# Nanobody mutations at a mixed polar and hydrophobic site on an OsmC-like protein

This site on a bacterial OsmC-like protein places exposed leucine and phenylalanine side chains beside acidic residues and open stretches of backbone. A binder must cover the hydrophobic surface while compensating the polar groups that lose contact with water. The structures and effects reported here are a structural model's predictions, plausible but not verified by experiment.

Target sequence: MGKFSNIGDEPAGLLGTDTGMSPTEYIMQALAGCYTATLTMMAAEKGIDLDGIELDLNFDIDLNGFLGLNSTVRKGAKSIRVDVHLTSKTASREELEALVSEMKNTSPIHDTLANPVEMITRLV

Starting nanobody sequence: EVQLVESGGGVVQPGGSLRLSCVASRISIRYAFMAWYRQTPGNQRDWLATISNNLQIVYADSVKGRFTVSRDNAKNTVYLQMNSLRPEDTALYYCRDLLRYYWGQGTLVTVSS

Structure prediction before any mutation:
């Protein structure tokens, strides 16, 4: 399961027994954290009671590009899919859908991943 | 510390089958890109197959149709099913975590009559 559930009050076991996450896992965790924080803030601003947020994230990478087997296929992810599960006793489905739609317009990590970013790398 | 431990190697006759396992400890393979390699003495390790976190699989031509890779994330395990084994498949077989650069210690497969 590729889900990053329960991003409530506790960082999910980052300092526990795991010695390191895969690089793609760090990217998904960053996106999930930003989405969760953004949803929480926006729900509070709108007076929407959220009882839970669960996110299922998937990096869709084509191995033909990733492994260099086909130069016309990009090495990085073709897409990132996020399934958002919101729990609320009071909000309508329509309100929750609007919240998710506006979250994508508000999240800086979403914008960072969805648009080209200049990468500057040098040996120092 | 992180370990990848291969098992299931052994001696088998030509045409036989073996199933190898690679169990990871101290890391989750849930998002890992896992691969199998093999090595004969005096040679570099040859890539055999890769399985992505989303179950896309790519095989080297030398094993396509005979070998099948799979994963069971709940058991933190990757498998290599080897069918129609030939003497040239005799090698030390390794699993690898491609993005974190971990290697297992290997399991020996010997195909001989």
């Amino acid at each position: 399961m590729g889900k990053f559930s329960n991003i409530g009050d506790e960082p999910a076991g980052l300092l526990g027994t795991d010695t390191g996450m895969s690089p793609t896992e760090y990217i998904m965790q960053a996106l999930a954290g930003c989405y969760t924080a953004t949803l929480t803030m926006m729900a509070a601003e709108k007076g929407i009671d959220l009882d839970g947020i669960e996110l299922d994230l998937n990096f869709d990478i084509d191995l033909n590009g990733f492994l260099g087997l086909n130069s016309t296929v990009r090495k990085g992810a073709k897409s990132i899919r996020v399934d958002v599960h919101l729990t609320s006793k009071t909000a309508s489905r329509e309100e929750l859908e609007a919240l998710v739609s506006e979250m994508k317009n508000t999240s800086p990590i979403h914008d960072t991943l969805a648009n080209p970013v200049e990468m500057i790398t040098r040996l120092v | 510390e992180v370990q990848l431990v291969e098992s299931g190697g052994g001696v088998v006759q030509p045409g036989g089958s073996l199933r190898l396992s690679c169990v990871a400890s101290r890391i989750s393979i849930r998002y890992a890109f896992m691969a199998w390699y093999r090595q004969t003495p005096g040679n570099q390790r040859d890539w055999l197959a890769t399985i992505s976190n989303n179950l896309q699989i790519v095989y080297a031509d030398s094993v396509k149709g005979r070998f099948t890779v799979s994963r069971d994330n709940a058991k933190n395990t990757v498998y290599l099913q080897m069918n129609s084994l030939r003497p040239e498949d005799t090698a030390l077989y390794y699993c690898r975590d491609l993005l974190r650069y971990y290697w297992g210690q290997g399991t020996l497969v010997t195909v001989s009559s």

Residues are numbered sequentially along each chain, not by an antibody scheme. All mutations were in the binder, and each variant was built on and compared with the running best, initially the starting nanobody.

## Tyr31His and Asn54Gln

Tyr31 in CDR1 lay against target Gly2, Phe4, Glu25 and Met28 and hydrogen-bonded to the Lys3 backbone. Asn54 in CDR2 bonded to the backbone of target Phe59. Predicted affinity was essentially unchanged by the pair, which was not kept.

His31 touched target Ile7 and Glu25, Gln54 only grazed the target, and binder Arg100 gained a salt bridge to target Glu25. That bridge may have offset the lost hydrogen bonds.

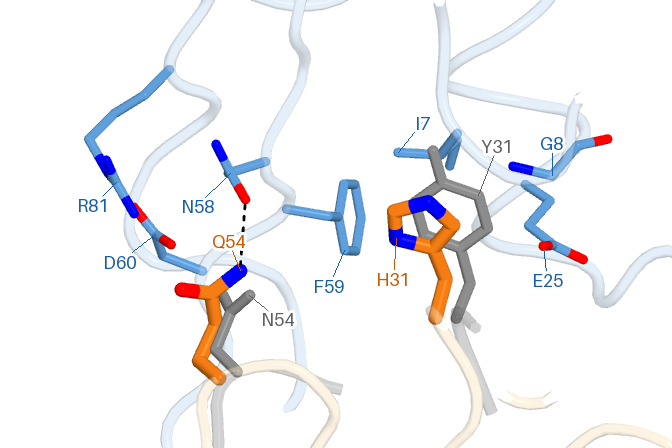
Tyr31His and Asn54Gln near target Ile7, Glu25, Asn58 and Phe59, with old side chains gray, new ones orange and target residues blue. Dashes in these pictures mark polar contacts in a single prediction; the text goes by what most predictions agree on, which may be fewer bonds.

## Ser52Gln and Gln56Trp

Both original CDR2 residues touched target Leu63, and Gln56 also hydrogen-bonded to target Asp62 and the Leu63 backbone. The mutations sharply decreased predicted affinity. No reliable pose emerged, so crowding and lost hydrogen bonds are only possible explanations.

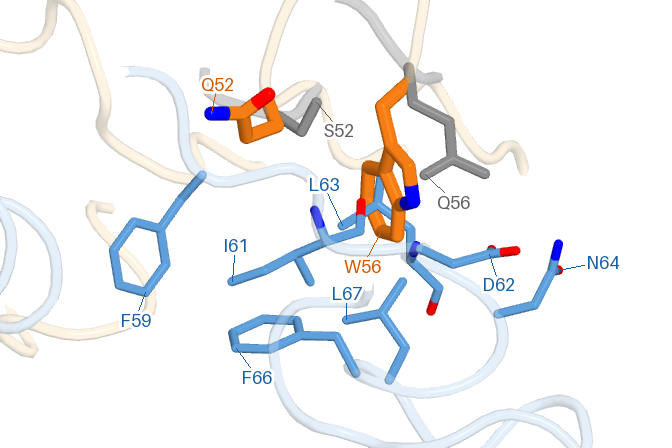
Ser52Gln and Gln56Trp overlaid on the earlier pose, near target Asp62, Leu63 and Asn64.

## Phe33Tyr and Arg100Tyr

Phe33 in CDR1 sat against target Ile61, Leu63 and Phe66, while Arg100 in CDR3 touched target Ser22 and bonded to the Gly20 backbone. A large decrease in predicted affinity followed, and the binder could not be placed with confidence. A hydroxyl in the hydrophobic patch or the loss of arginine's hydrogen bond could have been responsible.

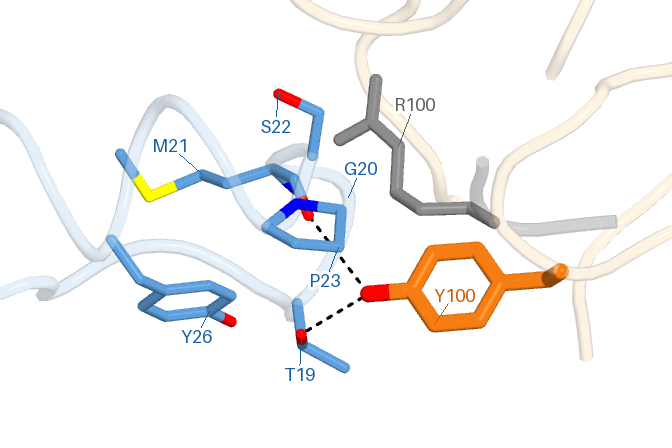
Arg100Tyr beside target Gly20, Met21 and Ser22.

## Phe33Asp

This mutation replaced only the ring that met target Ile61, Leu63 and Phe66. Predicted affinity decreased steeply. The pose was uncertain, but a carboxylate would be costly to bury among these side chains and would fill less space.

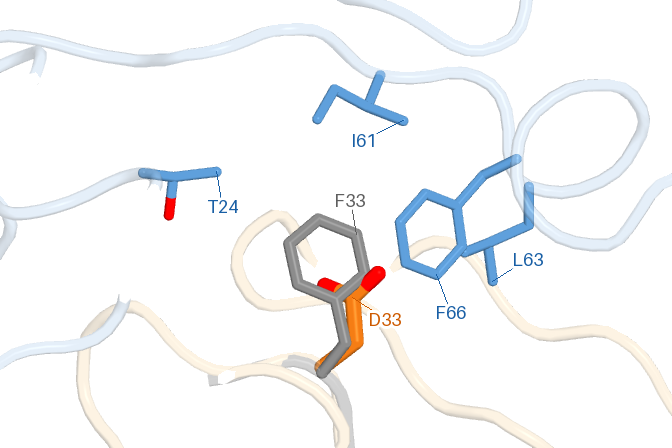
Phe33Asp overlaid on the earlier pose, among target Ile61, Leu63 and Phe66.

## Tyr31Arg and Arg100Glu

Tyr31 had contacted the target's N-terminal residues, Glu25 and Met28, and Arg100 had contacted target Gly20 and Ser22. Replacing both decreased predicted affinity and left no dependable pose. Glu100 may have been repelled by target Glu25, although its effect could not be separated from that of binder Arg31.

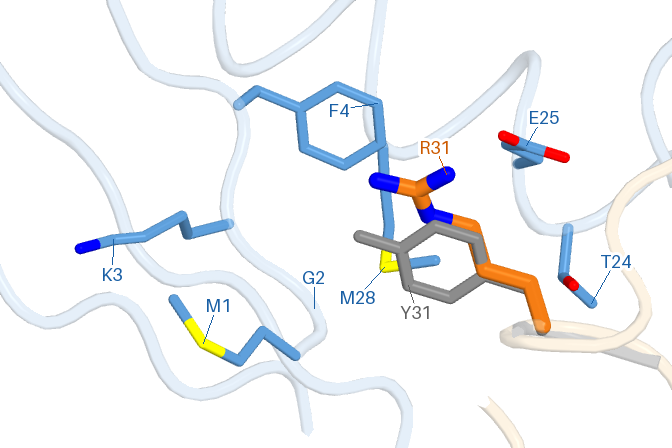
Tyr31Arg overlaid on the earlier pose, near target Phe4, Glu25 and Met28.

## Tyr31His and Ala32Ser

Tyr31 spanned the target's N-terminus, Glu25 and Met28, whereas its neighbor Ala32 made no consistent contact. Predicted affinity increased, and this variant became the running best.

His31 retained contact with target Glu25 and Met28, and Ser32 stayed off the interface. Binder Ile27, Trp47 and Leu98 now reached target Gly20, Leu67 and Phe66, respectively. Binder Asn54 lost its bond to target Phe59, and binder Leu99 its contact with target Pro23. The altered CDR1 may have let the binder settle more broadly, but neither mutation was tested alone.

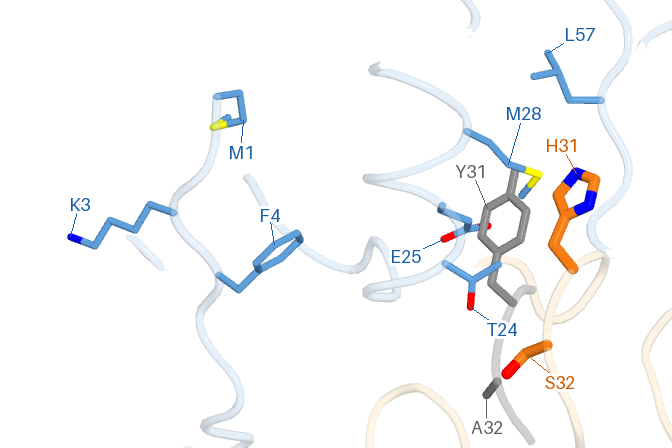
Tyr31His and Ala32Ser near target Phe4, Glu25 and Met28.

## Leu55Gly and Leu99Phe

Leu55 in CDR2 had no persistent contact, and Leu99 in CDR3 rested on target Thr24 and Phe66. The variant showed a decrease in predicted affinity.

Phe99 added target Ser22 to those contacts, but binder Trp47 and Leu98 lost their hydrophobic partners. Binder Asn54 traded a bond to target Asp60 for one to the Phe59 backbone. The larger ring or a more flexible CDR2 may have disturbed the fit.

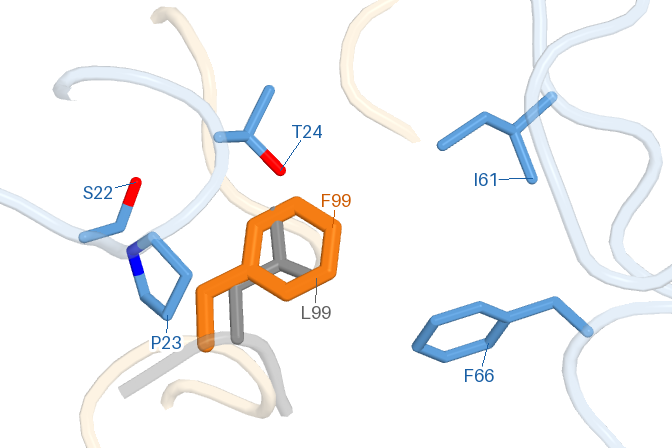
Leu99Phe beside target Ser22, Thr24 and Phe66.

## Thr50Asn and Asn53Tyr

In CDR2, Thr50 touched target Leu63 and Leu67, and Asn53 hydrogen-bonded to the backbone of target Phe59. Predicted affinity decreased greatly, with no trustworthy pose. An amide may suit the leucines poorly, and tyrosine probably could not reproduce the backbone bond.

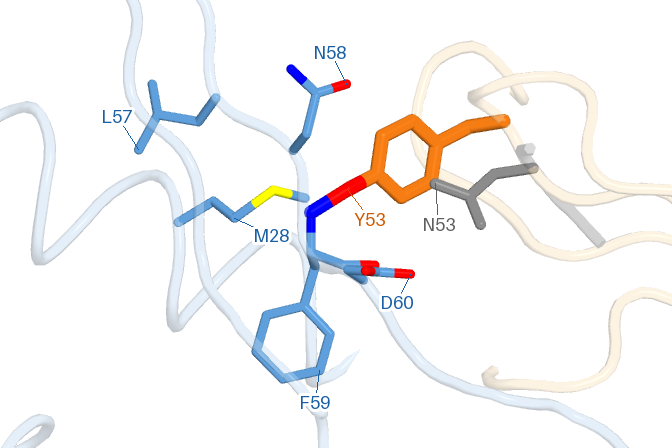
Asn53Tyr near target Asn58, Phe59 and Asp60.

## Ser52Asp and Leu99Ile

Ser52 bordered target Leu63, and Leu99 met target Thr24 and Phe66. Together the mutations caused a large decrease in predicted affinity. With the pose unresolved, either a charge beside the target leucine or altered branching in CDR3 remained a plausible cause.

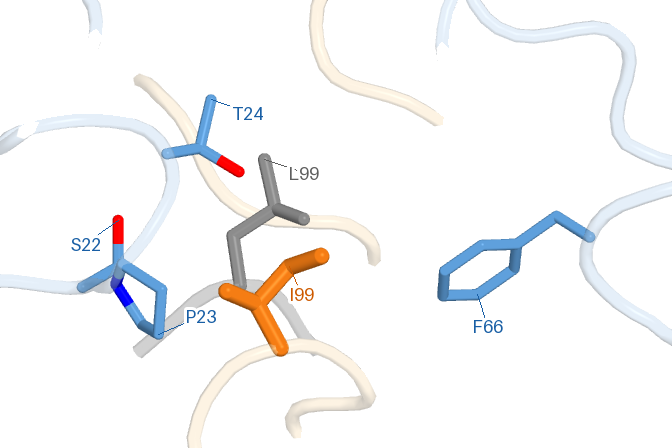
Leu99Ile near target Ser22, Pro23, Thr24 and Phe66.

## Arg100Lys

In the running best, Arg100 bonded to the target's Gly20 backbone, touched Ser22 and formed a salt bridge with Glu25. Lysine left predicted affinity about level and was not carried forward.

Lys100 lost the backbone bond but kept the bridge and lay along target Gly20, Met21 and Ser22. Binder Arg30 gained a salt bridge to target Asp56, while binder Trp47 left target Leu67. Conserving the positive charge probably made the exchange tolerable.

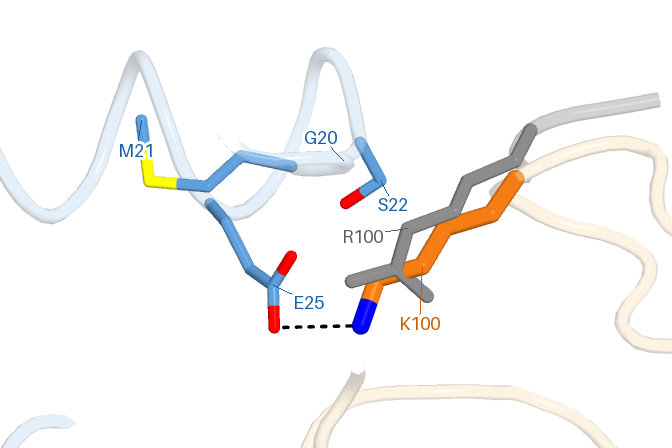
Arg100Lys with target Gly20, Met21, Ser22 and Glu25.

## Asn54Gln and Leu99Phe

Asn54 hydrogen-bonded to target Asn58 and Asp60, and Leu99 adjoined target Thr24 and Phe66. Predicted affinity decreased sharply, and no reliable placement was found. Both variants containing Phe99 had fared poorly, suggesting an ill-fitting ring, although the longer amide may also have disrupted CDR2's bonds.

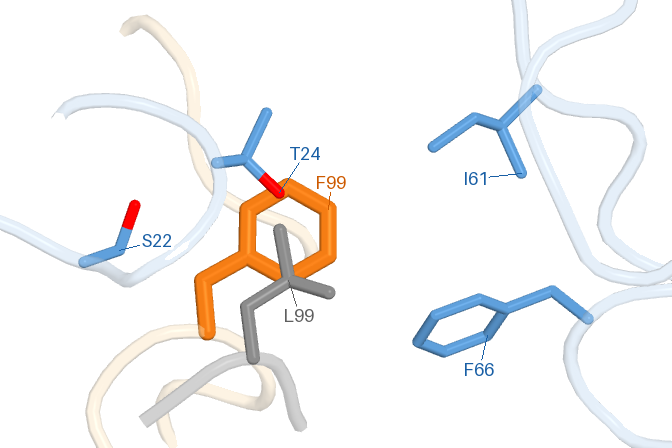
Leu99Phe near target Ser22, Thr24, Ile61 and Phe66.

## Arg26Asn and Ile27Gln

In CDR1, Arg26 only brushed target Thr19, and Ile27 touched target Gly20. Predicted affinity changed little, so the running best stood. Asn26 made no stable contact and Gln27 preserved the contact with target Gly20, consistent with a tolerant edge of the interface.

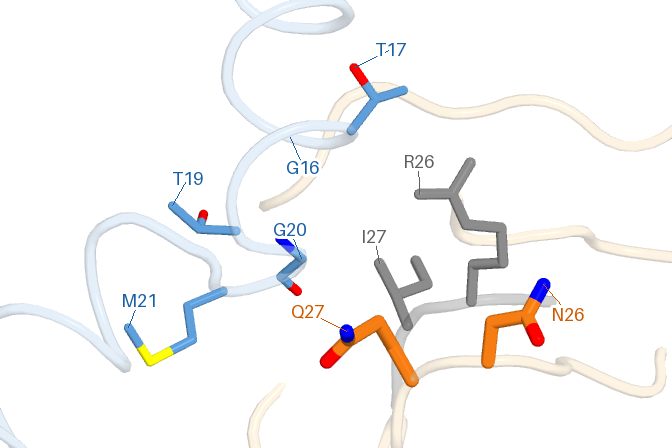
Arg26Asn and Ile27Gln beside target Thr19, Gly20 and Met21.

## Ser52Lys and Asn54Asp

Ser52 contacted target Leu63, while Asn54 bonded to target Asn58 and Asp60. The result was a large decrease in predicted affinity and an uncertain pose. Lysine may have been too long for its space, and aspartate may have been repelled by target Asp60.

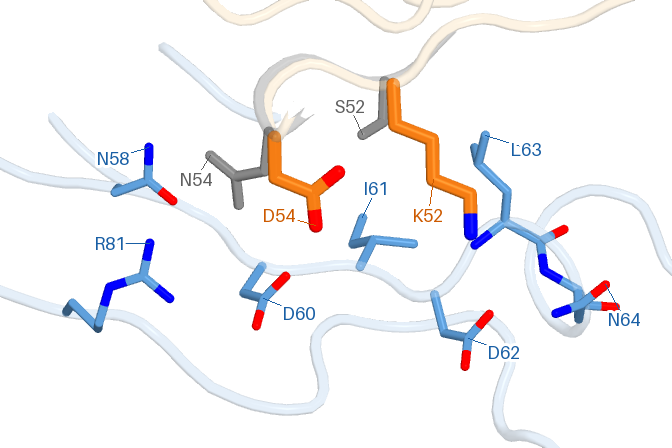
Ser52Lys and Asn54Asp overlaid on the earlier pose, near target Asn58, Asp60 and Leu63.

## Ile27Thr and Phe33Asn

Ile27 met target Gly20, and Phe33 covered target Ile61, Leu63 and Phe66. Predicted affinity decreased heavily, and the model gave no dependable pose. Because position 27 had tolerated glutamine, loss of the hydrophobic ring was the likelier cause.

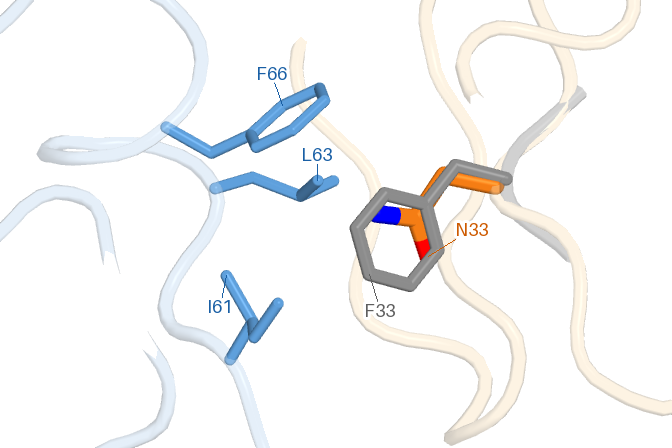
Phe33Asn overlaid on the earlier pose, among target Ile61, Leu63 and Phe66.

## Thr50Ala

Thr50 lay against target Leu63 and Leu67. Shortening it increased predicted affinity, and the variant became the running best.

Ala50 scarcely reached either leucine, but binder Trp47 gained contact with target Leu69, and binder Leu99 with target Ser22. Removing bulk and a hydroxyl may have eased the fit against the hydrophobic patch, which would also agree with the decrease in the variant carrying the larger, polar Asn50.

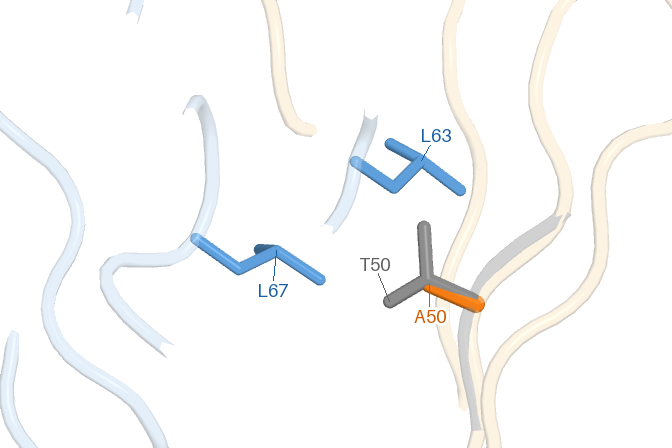
Thr50Ala near target Leu63 and Leu67, with the old binder overlaid on the new pose.

## Arg96Asn and Leu99Gln

In CDR3, Arg96 had no consistent contact, and Leu99 touched target Ser22, Thr24 and Phe66. Predicted affinity increased, and both mutations joined the running best.

Gln99 kept those contacts, added target Pro23 and hydrogen-bonded to both the backbone and side chain of target Thr24. The pose shifted, with binder Phe33 exchanging target Leu63 for Thr24 and binder Leu98 reaching target Leu67. The new hydrogen bonds offer a plausible explanation, but Asn96, though still off the interface, may have contributed through loop shape or charge.

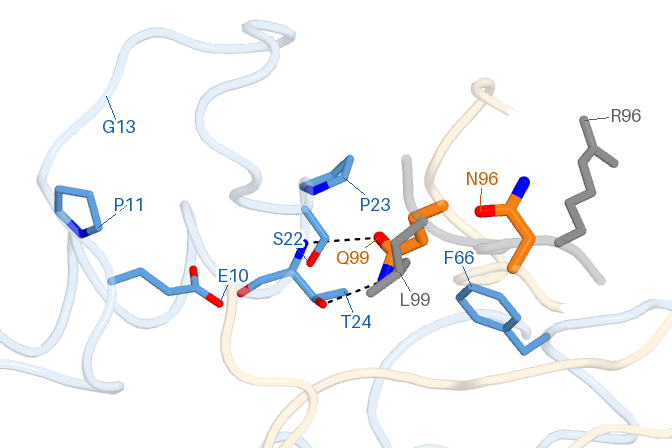
Arg96Asn and Leu99Gln with target Ser22, Pro23, Thr24 and Phe66.

## Ser52Gly

This mutation removed the small side chain that touched target Leu63. Predicted affinity decreased greatly, and the variant was not kept.

Gly52 made only glancing contact with that leucine, and binder Asn54 exchanged its bond to target Asn58 for one to the Ile61 backbone. Binder Phe33 and Arg100 gained contact with target Leu63 and Met21, respectively. These changes do not explain so large a decrease; glycine may have loosened CDR2.

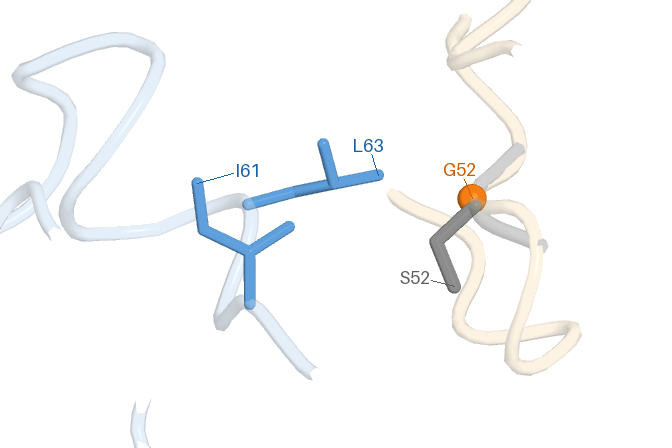
Ser52Gly beside target Ile61 and Leu63.

## The combined mutations: Tyr31His, Ala32Ser, Thr50Ala, Arg96Asn and Leu99Gln

The overall best design carried these five mutations. Its predicted affinity was greatly increased over that of the starting nanobody, although its interface was modelled with only moderate confidence.

Final sequence: EVQLVESGGGVVQPGGSLRLSCVASRISIRHSFMAWYRQTPGNQRDWLAAISNNLQIVYADSVKGRFTVSRDNAKNTVYLQMNSLRPEDTALYYCNDLQRYYWGQGTLVTVSS

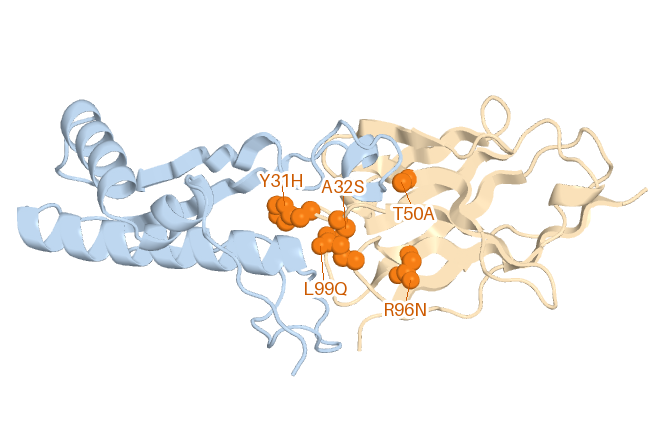
The final complex, with the target pale blue, the binder pale orange and side chains differing from the start as orange spheres.

At the target's hydrophobic patch of Ile61, Leu63, Phe66, Leu67 and Leu69, the predictions favored keeping binder Phe33, with a small alanine at position 50 and serine at 52. Binder Trp47, Val58 and Leu98 also covered this patch but were never varied.

Around the patch, the favored design used binder amides: Asn53, Asn54 and Gln56 bonded along target Asn58 to Leu63, and Gln99 bonded to target Thr24. Either arginine or lysine at binder position 100 paired with target Glu25. Binder His31, introduced with Ser32, lay against target Glu25 and Met28.

The predictions argued most directly against aspartate at binder position 33 and glycine at 52. Paired mutations, which give less certain evidence, also disfavored other polar residues at 33, larger or charged residues at 52, phenylalanine at 99 and loss of the positive charge at 100.